Antibody Fv mutants against dUTP diphosphatase

Target, dUTP diphosphatase from Eubacteriales: MTNLVTVEKIRKTASLPFYAHEGDAGMDICAAVDVELAPGETVAVPTGLRFLLPRGMEIQVRPRSGLSLKTPLRLPNSPGTIDSGYRDELKILLHNSSCPCQVQDQAAVFTLDETLNRKGRYLIKCGDRIAQLVFAQVSSIQLQEKTIAAQEADSSSAYSADRGGGFGHSGVRQR

Starting Fv, numbered sequentially along each chain: VH: QVQLVQSGAEVKKPGASVKVSCKAFGYTIAYQIMHWVRQAPGQGLEWVGWIILSNGKTNYAQKFQGRVTMTRDTSISTAYMELSRLRSDDTAVYYCARELVLPIGGLIWGQGTMVTVSS VL: DIQMTQSPSSVSASVGDRVTIACRASESVSDFVNWYQQRPGKAPQLLIYAASKLHSGVPSRFSGSGSGTDFTLTINSLQPEDFATYYCQQNYADTSTFGGGTKLEIK

Computed backbone of the complex, before any changes:
């Protein structure tokens, strides 16, 4: 139960996320609709899913390395952050990094089967694996504004030694 | 902005089959889920099933399982519903209805096709 | 299958009245309930989707509410063109189900 997250399909075409391989850190996430991306265009691709996250948990939306290598498609906000209070449809931001000036065939439409990083218009098909999701715990932080020297002087045993060459707190052995 | 235009009225005898077509205009049919819903004279709406137009996956109401077949031809943006072994109580108006992608889940309906089953 | 129980089956009301129609699902359908208006001899038309959201072009006198199992369509300040039959629909599960309908008659 500690690793259980409620997910709801809100489109009949949605697919639940899944781990492609045992031990993967991320679950593959699929598009729930067909969408085209012109060169230079950014779109929010519906997944057809809503999540109920426990407090202190986030979803990170990360790219798939194969898509990043083989196509000009990118996640412009990677890693995307989905807070525990977000209850609406998860959408994946995708950007087609093709420069319009590099497109040789204006009629050509490529798919995610592409392997040669060709520049042009891309079609995302329903069911395509467009990103991965990583579920992570979020630290709750309180900030204290203070000089580092003052804080180290107050609580020196709580911190790692300074790895730089500062003389103010690390000293000089022969001098 | 999508319009659904259905085939014309049909008169059939018991035991025959009927195939109703539904053509979509102004939208790529491959992105749609198409529902079929019927309404007998003076009666309410009865869901028959749906088809995912991009891949042909179907789901039928239990009452129609074994008698209904839904298909599509994406090259002409057309969905079909075929109902076999017709009975007099299959007399109804048959509607196709597309499911909205945005906003999610609402149906936009065709004009209906009257199917009359009589001896 | 999820059953949708719609009440009342008919209602008579005067122009200007407020009318409320209820729909109850046999199990939770989240907010995936739609409402349709069907005028005599016409195809149904979408009024409300996702329980409470107005479809484009629908007058603001129509409203919807509810989630889970209990849903309501409300018509404020009834107009002559609102004479019709109204249906709720759940579209949450792999199947879909309509309520039995409510015929609204104008006095």
């Amino acid at each position: 139960m500690t690793n259980l997250v409620t997910v709801e399909k809100i489109r009949k075409t949605a697919s639940l996320p899944f781990y492609a391989h045992e031990g993967d850190a991320g679950m593959d996430i699929c598009a729930a609709v067909d969408v085209e991306l012109a060169p230079g265009e950014t779109v929010a691709v519906p997944t057809g899913l809503r999540f109920l996250l426990p407090r202190g948990m986030e979803i990170q939306v990360r790219p798939r390395s194969g898509l990043s290598l083989k196509t000009p498609l990118r996640l412009p906000n990677s890693p995307g952050t989905i807070d525990s209070g977000y209850r609406d449809e998860l959408k994946i931001l995708l950007h087609n990094s093709s420069c319009p000036c590099q497109v040789q065939d204006q009629a050509a439409v490529f798919t995610l089967d592409e392997t040669l990083n060709r520049k042009g218009r891309y079609l995302i098909k329903c069911g395509d694996r467009i990103a991965q999701l990583v579920f992570a715990q979020v630290s709750s932080i309180q900030l204290q504004e203070k000089t580092i020297a003052a804080q180290e002087a107050d609580s020196s045993s709580a911190y790692s030694a300074d790895r730089g060459g500062g003389f103010g707190h690390s000293g000089v052995r022969q001098r | 902005q999508v319009q659904l235009v259905q085939s014309g009225a049909e008169v059939k005898k018991p035991g025959a089959s009927v195939k109703v077509s539904c053509k979509a205009f102004g939208y790529t049919i491959a992105y749609q889920i198409m529902h079929w819903v019927r309404q007998a004279p003076g009666q309410g709406l009865e869901w028959v099933g749906w088809i995912i137009l991009s891949n042909g996956k179907t789901n039928y109401a239990q009452k129609f399982q074994g008698r209904v077949t839904m298909t599509r031809d994406t090259s002409i943006s057309t969905a079909y519903m075929e109902l076999s072994r017709l009975r007099s109580d299959d007399t109804a108006v048959y509607y196709c209805a597309r499911e909205l992608v945005l906003p999610i889940g609402g149906l936009i309906w065709g004009q209906g096709t009257m199917v009359t089953v009589s001896s | 299958d999820i059953q949708m129980t719609q009440s009342p089956s008919s209602v008579s009301a005067s122009v200007g009245d407020r009318v409320t129609i209820a729909c109850r699902a046999s199990e939770s359908v989240s907010d995936f309930v739609n409402w349709y208006q069907q005028r005599p001899g016409k195809a149904p038309q979408l009024l409300i989707y996702a329980a409470s959201k107005l479809h484009s072009g629908v007058p603001s006198r129509f409203s919807g509410s509810g989630s889970g199992t209990d849903f309501t369509l409300t018509i404020n300040s009834l107009q002559p063109e609102d004479f019709a039959t109204y249906y709720c629909q759940q579209n949450y599960a792999d199947t879909s189900t309509f309520g039995g309908g409510t015929k609204l008659e104008i006095k």

All structures and binding effects described here are computed predictions, not measurements.

1. Is the heavy-chain E99S mutant predicted to be a stronger binder? No, a far weaker one. In the starting design, our first baseline, E99 in CDR-H3 forms a salt bridge with target K12. Serine is short and uncharged, and the mutant cannot be placed reliably on the target, which suggests that this charge pair anchors the interface. E99 stays.

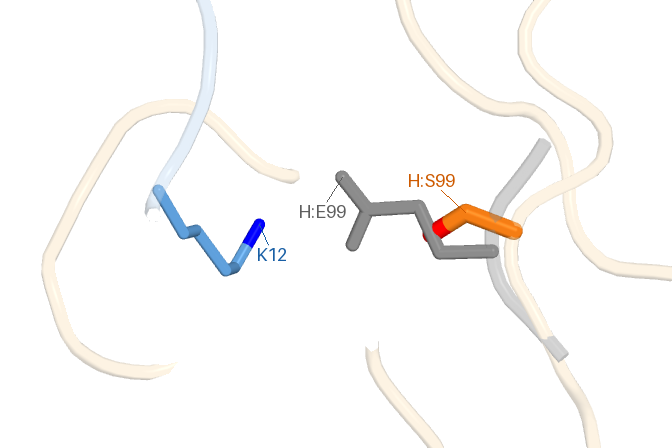
Heavy-chain E99S beside target K12, overlaid on the baseline's pose, with the old side chain gray, the new one orange and the target residue blue. These views use one predicted model apiece and draw its polar contacts as dashes; the description keeps to bonds found in a majority of the models.

2. Is light-chain F32L a gain or a loss for predicted binding? A gain. F32 in CDR-L1 rests against target I10 and R50, whereas leucine touches only I10. Heavy-chain I33 also loses contact with target T13. Leucine may fit hydrophobic I10 more comfortably, but the contacts alone do not explain the improvement. This mutant becomes the baseline.

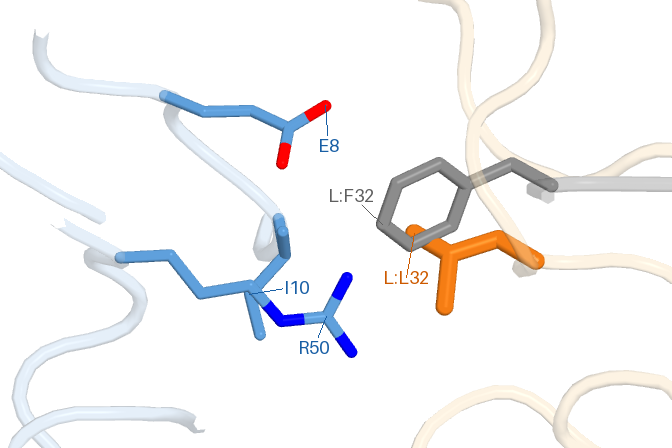
Light-chain F32L with target E8, I10 and R50.

3. Does light-chain N91Q reduce the expected affinity? Yes, it does. N91 in CDR-L3 hydrogen-bonds to target K12, and with glutamine the link becomes a backbone hydrogen bond. Both side chains end in an amide, so the extra length probably puts that group in a poorer position for the lysine. The baseline keeps N91.

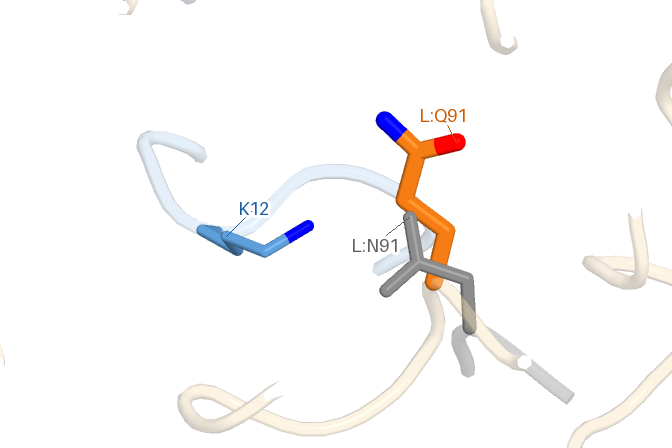
Light-chain N91Q with target K12.

4. Is light-chain L32Y bad news for binding? Yes, predicted binding suffers badly. Leucine sits against target I10, while the tyrosine mutant has no dependable bound arrangement. Phenylalanine is accommodated here in the starting design, so the ring alone is unlikely to be the cause. Tyrosine's added hydroxyl may be too bulky or too polar for the spot. L32 stays.

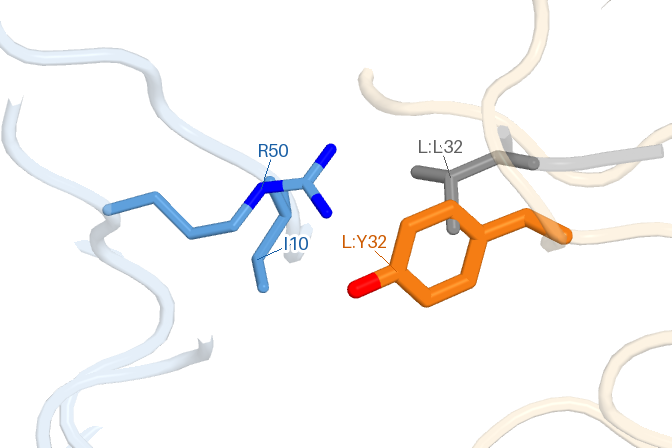
Light-chain L32Y with target I10 and R50.

5. Is the light-chain H55E mutant a stronger binder? No, it is predicted to bind about as well. Neither histidine nor glutamate at this CDR-L2 position makes lasting contact with the target. An added negative charge seems to do little without a partner in reach, and the mutation is not carried forward.

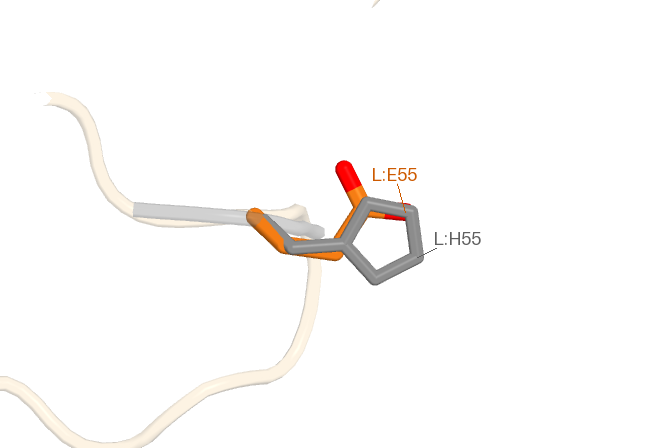
Light-chain H55E, with no target residue near enough to draw.

6. Is heavy-chain I29R/I52D a gain or a loss for binding? A predicted gain. I29 in CDR-H1 has no stable target contact, but arginine forms a salt bridge with target E36 and lies against E36 and L123. Position 52 in CDR-H2 only grazes target T13, before and after. Nearby, heavy-chain Y31 gains a hydrogen bond to target T13 and contact with V33, and heavy-chain Q32 meets target C126. These new contacts plausibly help, but neither mutation is tested alone, so neither can take the credit. Both enter the baseline.

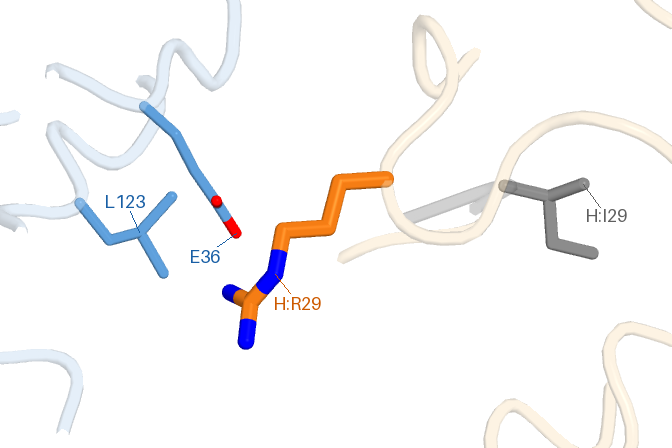
Heavy-chain I29R with target E36 and L123, the old binder overlaid on the new pose.

7. Does light-chain D31E reduce affinity for the target? Yes, computed affinity falls. Either acid at this CDR-L1 position forms a salt bridge with target R50, but in the mutant heavy-chain Y31 loses its hydrogen bond to target T13 and its contact with V33. Accommodating the longer glutamate may shift the Fv enough to disturb the other chain. D31 stays.

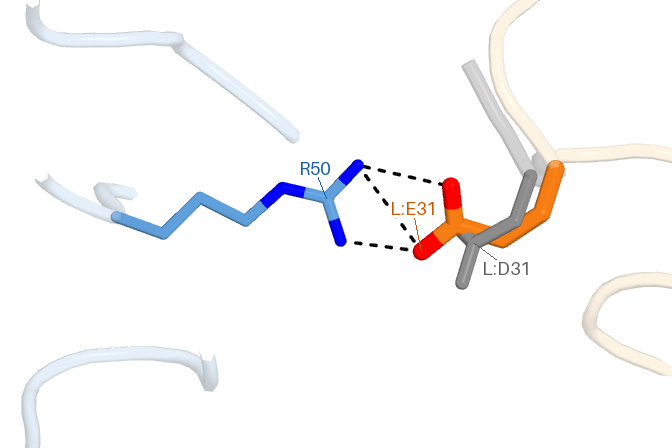
Light-chain D31E with target R50.

8. Is light-chain S30R bad news for binding? Yes, modelled binding drops sharply. S30 in CDR-L1 hydrogen-bonds to both target E8 and R50. Arginine makes a salt bridge with E8 but brings its positive charge close to R50, and heavy-chain Q32 loses contact with target C126. Repulsion and bulk probably outweigh the new charge pair. The baseline keeps S30.

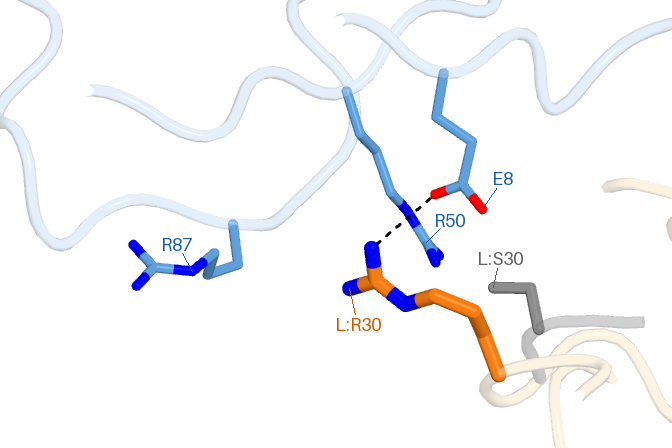
Light-chain S30R with target E8, R50 and R87.

9. Is the light-chain D31R mutant a stronger binder? No, it is predicted to be much weaker. The salt bridge from D31 to target R50 gives way to neighboring positive charges, and heavy-chain R29 comes away from target L123. Together with D31E, this suggests that the position needs both a negative charge and aspartate's short reach. D31 is retained.

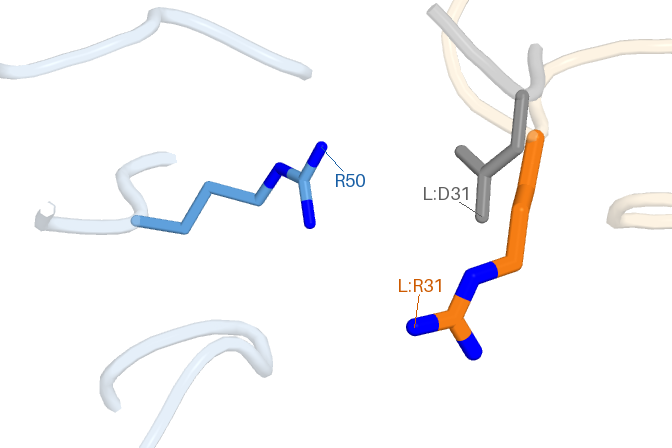
Light-chain D31R with target R50.

10. Is light-chain S30Y a gain or a loss for binding? A large predicted loss. Tyrosine leans on target E8 but gives up serine's hydrogen bonds to E8 and R50. Light-chain Y92 loses its packing against target E8, and heavy-chain R29 its packing against target L123, although heavy-chain Q32 gains a hydrogen bond to target D34. Since arginine also fares poorly, a small polar residue seems to suit position 30. Serine stays.

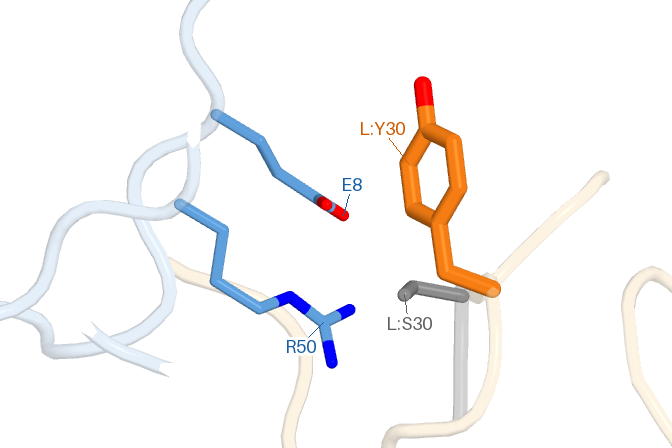
Light-chain S30Y with target E8 and R50.

11. Does heavy-chain I33Q reduce affinity? Yes, predicted affinity decreases. In this baseline, I33 in CDR-H1 fits against target K12 and T13, which glutamine only brushes. Other heavy-chain contacts rearrange: R29 switches its salt bridge from target E36 to E41 and leaves L123, Y31 trades its hydrogen bond to target T13 for packing against D34, and S54 gains a hydrogen bond to target D34. These gains apparently do not make up for the lost nonpolar packing. I33 stays.

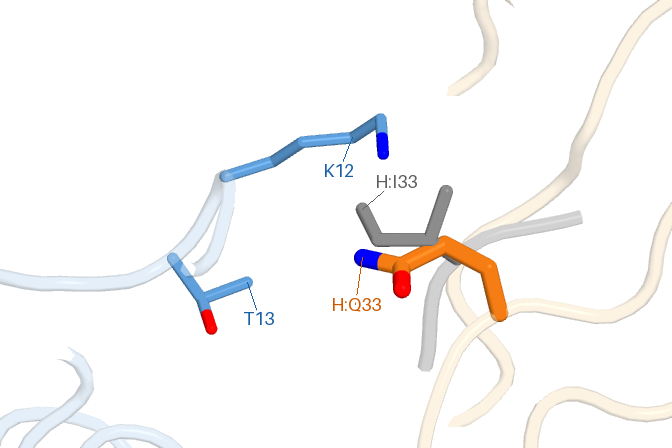
Heavy-chain I33Q with target K12 and T13.

12. Is heavy-chain Y31R/light-chain L32K bad news for binding? Yes, predicted binding suffers greatly. In the baseline, Y31 in CDR-H1 hydrogen-bonds to target T13 and rests on V33, while light-chain L32 contacts target I10. The mutant yields no trustworthy placement. Adding positive charges to face a surface rich in lysine and arginine is a likely problem, though the effect cannot be assigned to either mutation. Neither is kept.

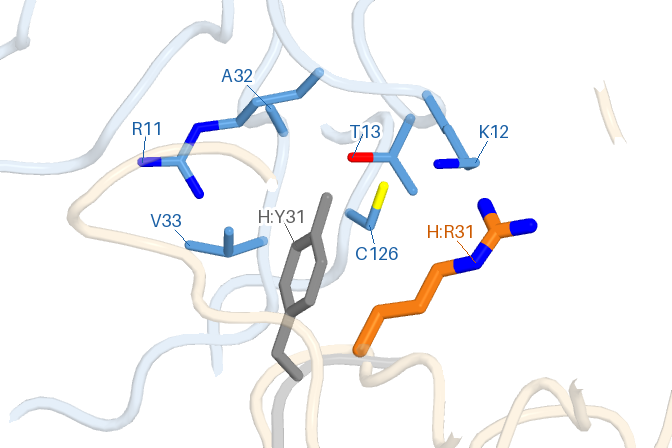
Heavy-chain Y31R with target R11, K12, T13, A32, V33 and C126.

13. Is the heavy-chain L102E mutant a stronger binder? Yes, it is predicted to be stronger. L102 in CDR-H3 has no consistent target contact, whereas glutamate forms salt bridges with target R11 and K91. These seem to outweigh both the nearby negative charge of target E89 and the loss of contact between heavy-chain R29 and target L123. Unlike light-chain H55E, this mutation puts an acid within reach of positive partners. It joins the baseline.

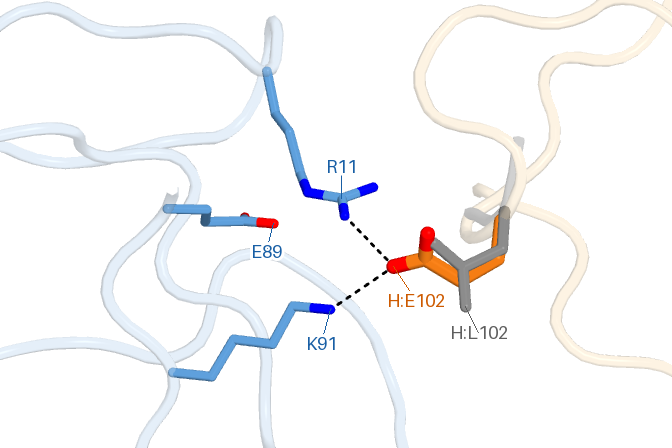
Heavy-chain L102E with target R11, E89 and K91.

14. Is heavy-chain I33F a gain or a loss for binding? Neither, as predicted binding is about the same. Isoleucine now contacts target K12, and phenylalanine reaches both K12 and T13. Considered alongside I33Q, this suggests that hydrophobic character matters here and extra size adds little. The baseline keeps I33.

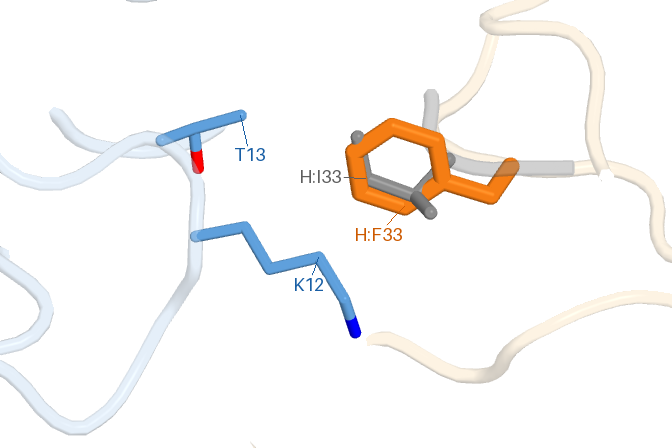
Heavy-chain I33F with target K12 and T13.

The best design overall carries heavy-chain I29R/I52D/L102E and light-chain F32L. It is predicted to bind far better than the starting design, with moderate confidence in its modelled interface.

Final Fv: VH: QVQLVQSGAEVKKPGASVKVSCKAFGYTRAYQIMHWVRQAPGQGLEWVGWIDLSNGKTNYAQKFQGRVTMTRDTSISTAYMELSRLRSDDTAVYYCARELVEPIGGLIWGQGTMVTVSS VL: DIQMTQSPSSVSASVGDRVTIACRASESVSDLVNWYQQRPGKAPQLLIYAASKLHSGVPSRFSGSGSGTDFTLTINSLQPEDFATYYCQQNYADTSTFGGGTKLEIK

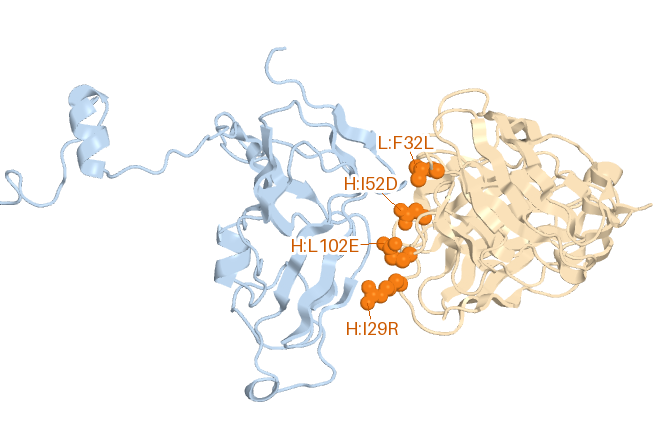
The whole final complex, with the target pale blue, the binder pale orange and side chains that differ from the start shown as orange spheres.

The predictions favor a binder that meets this largely positive site with well-placed acids: heavy-chain E99 for target K12, heavy-chain E102 for target R11 and K91, and light-chain D31 for target R50. They also favor short hydrogen-bonding side chains, with light-chain S30 serving target E8 and R50, and light-chain N91 serving target K12.

Around these, the models favor hydrophobic packing. Leucine is the best residue tried at light-chain 32, against target I10, and isoleucine or phenylalanine suits heavy-chain 33, against target K12. Heavy-chain Y31, Q32, W50, V101 and I104 complete the contacts with the target loop from I10 to T13 and with V33, though none is tested alone. Heavy-chain I29R/I52D is favored as a pair, but neither residue is among the final model's main contacts.

The predictions argue against removing the acid at heavy-chain 99, placing positive charge near target R50, enlarging light-chain 30, or putting polar groups at light-chain 32 or heavy-chain 33. Even one extra methylene at light-chain 31 or 91 lowers predicted binding, so a side chain needs suitable length as well as suitable chemistry.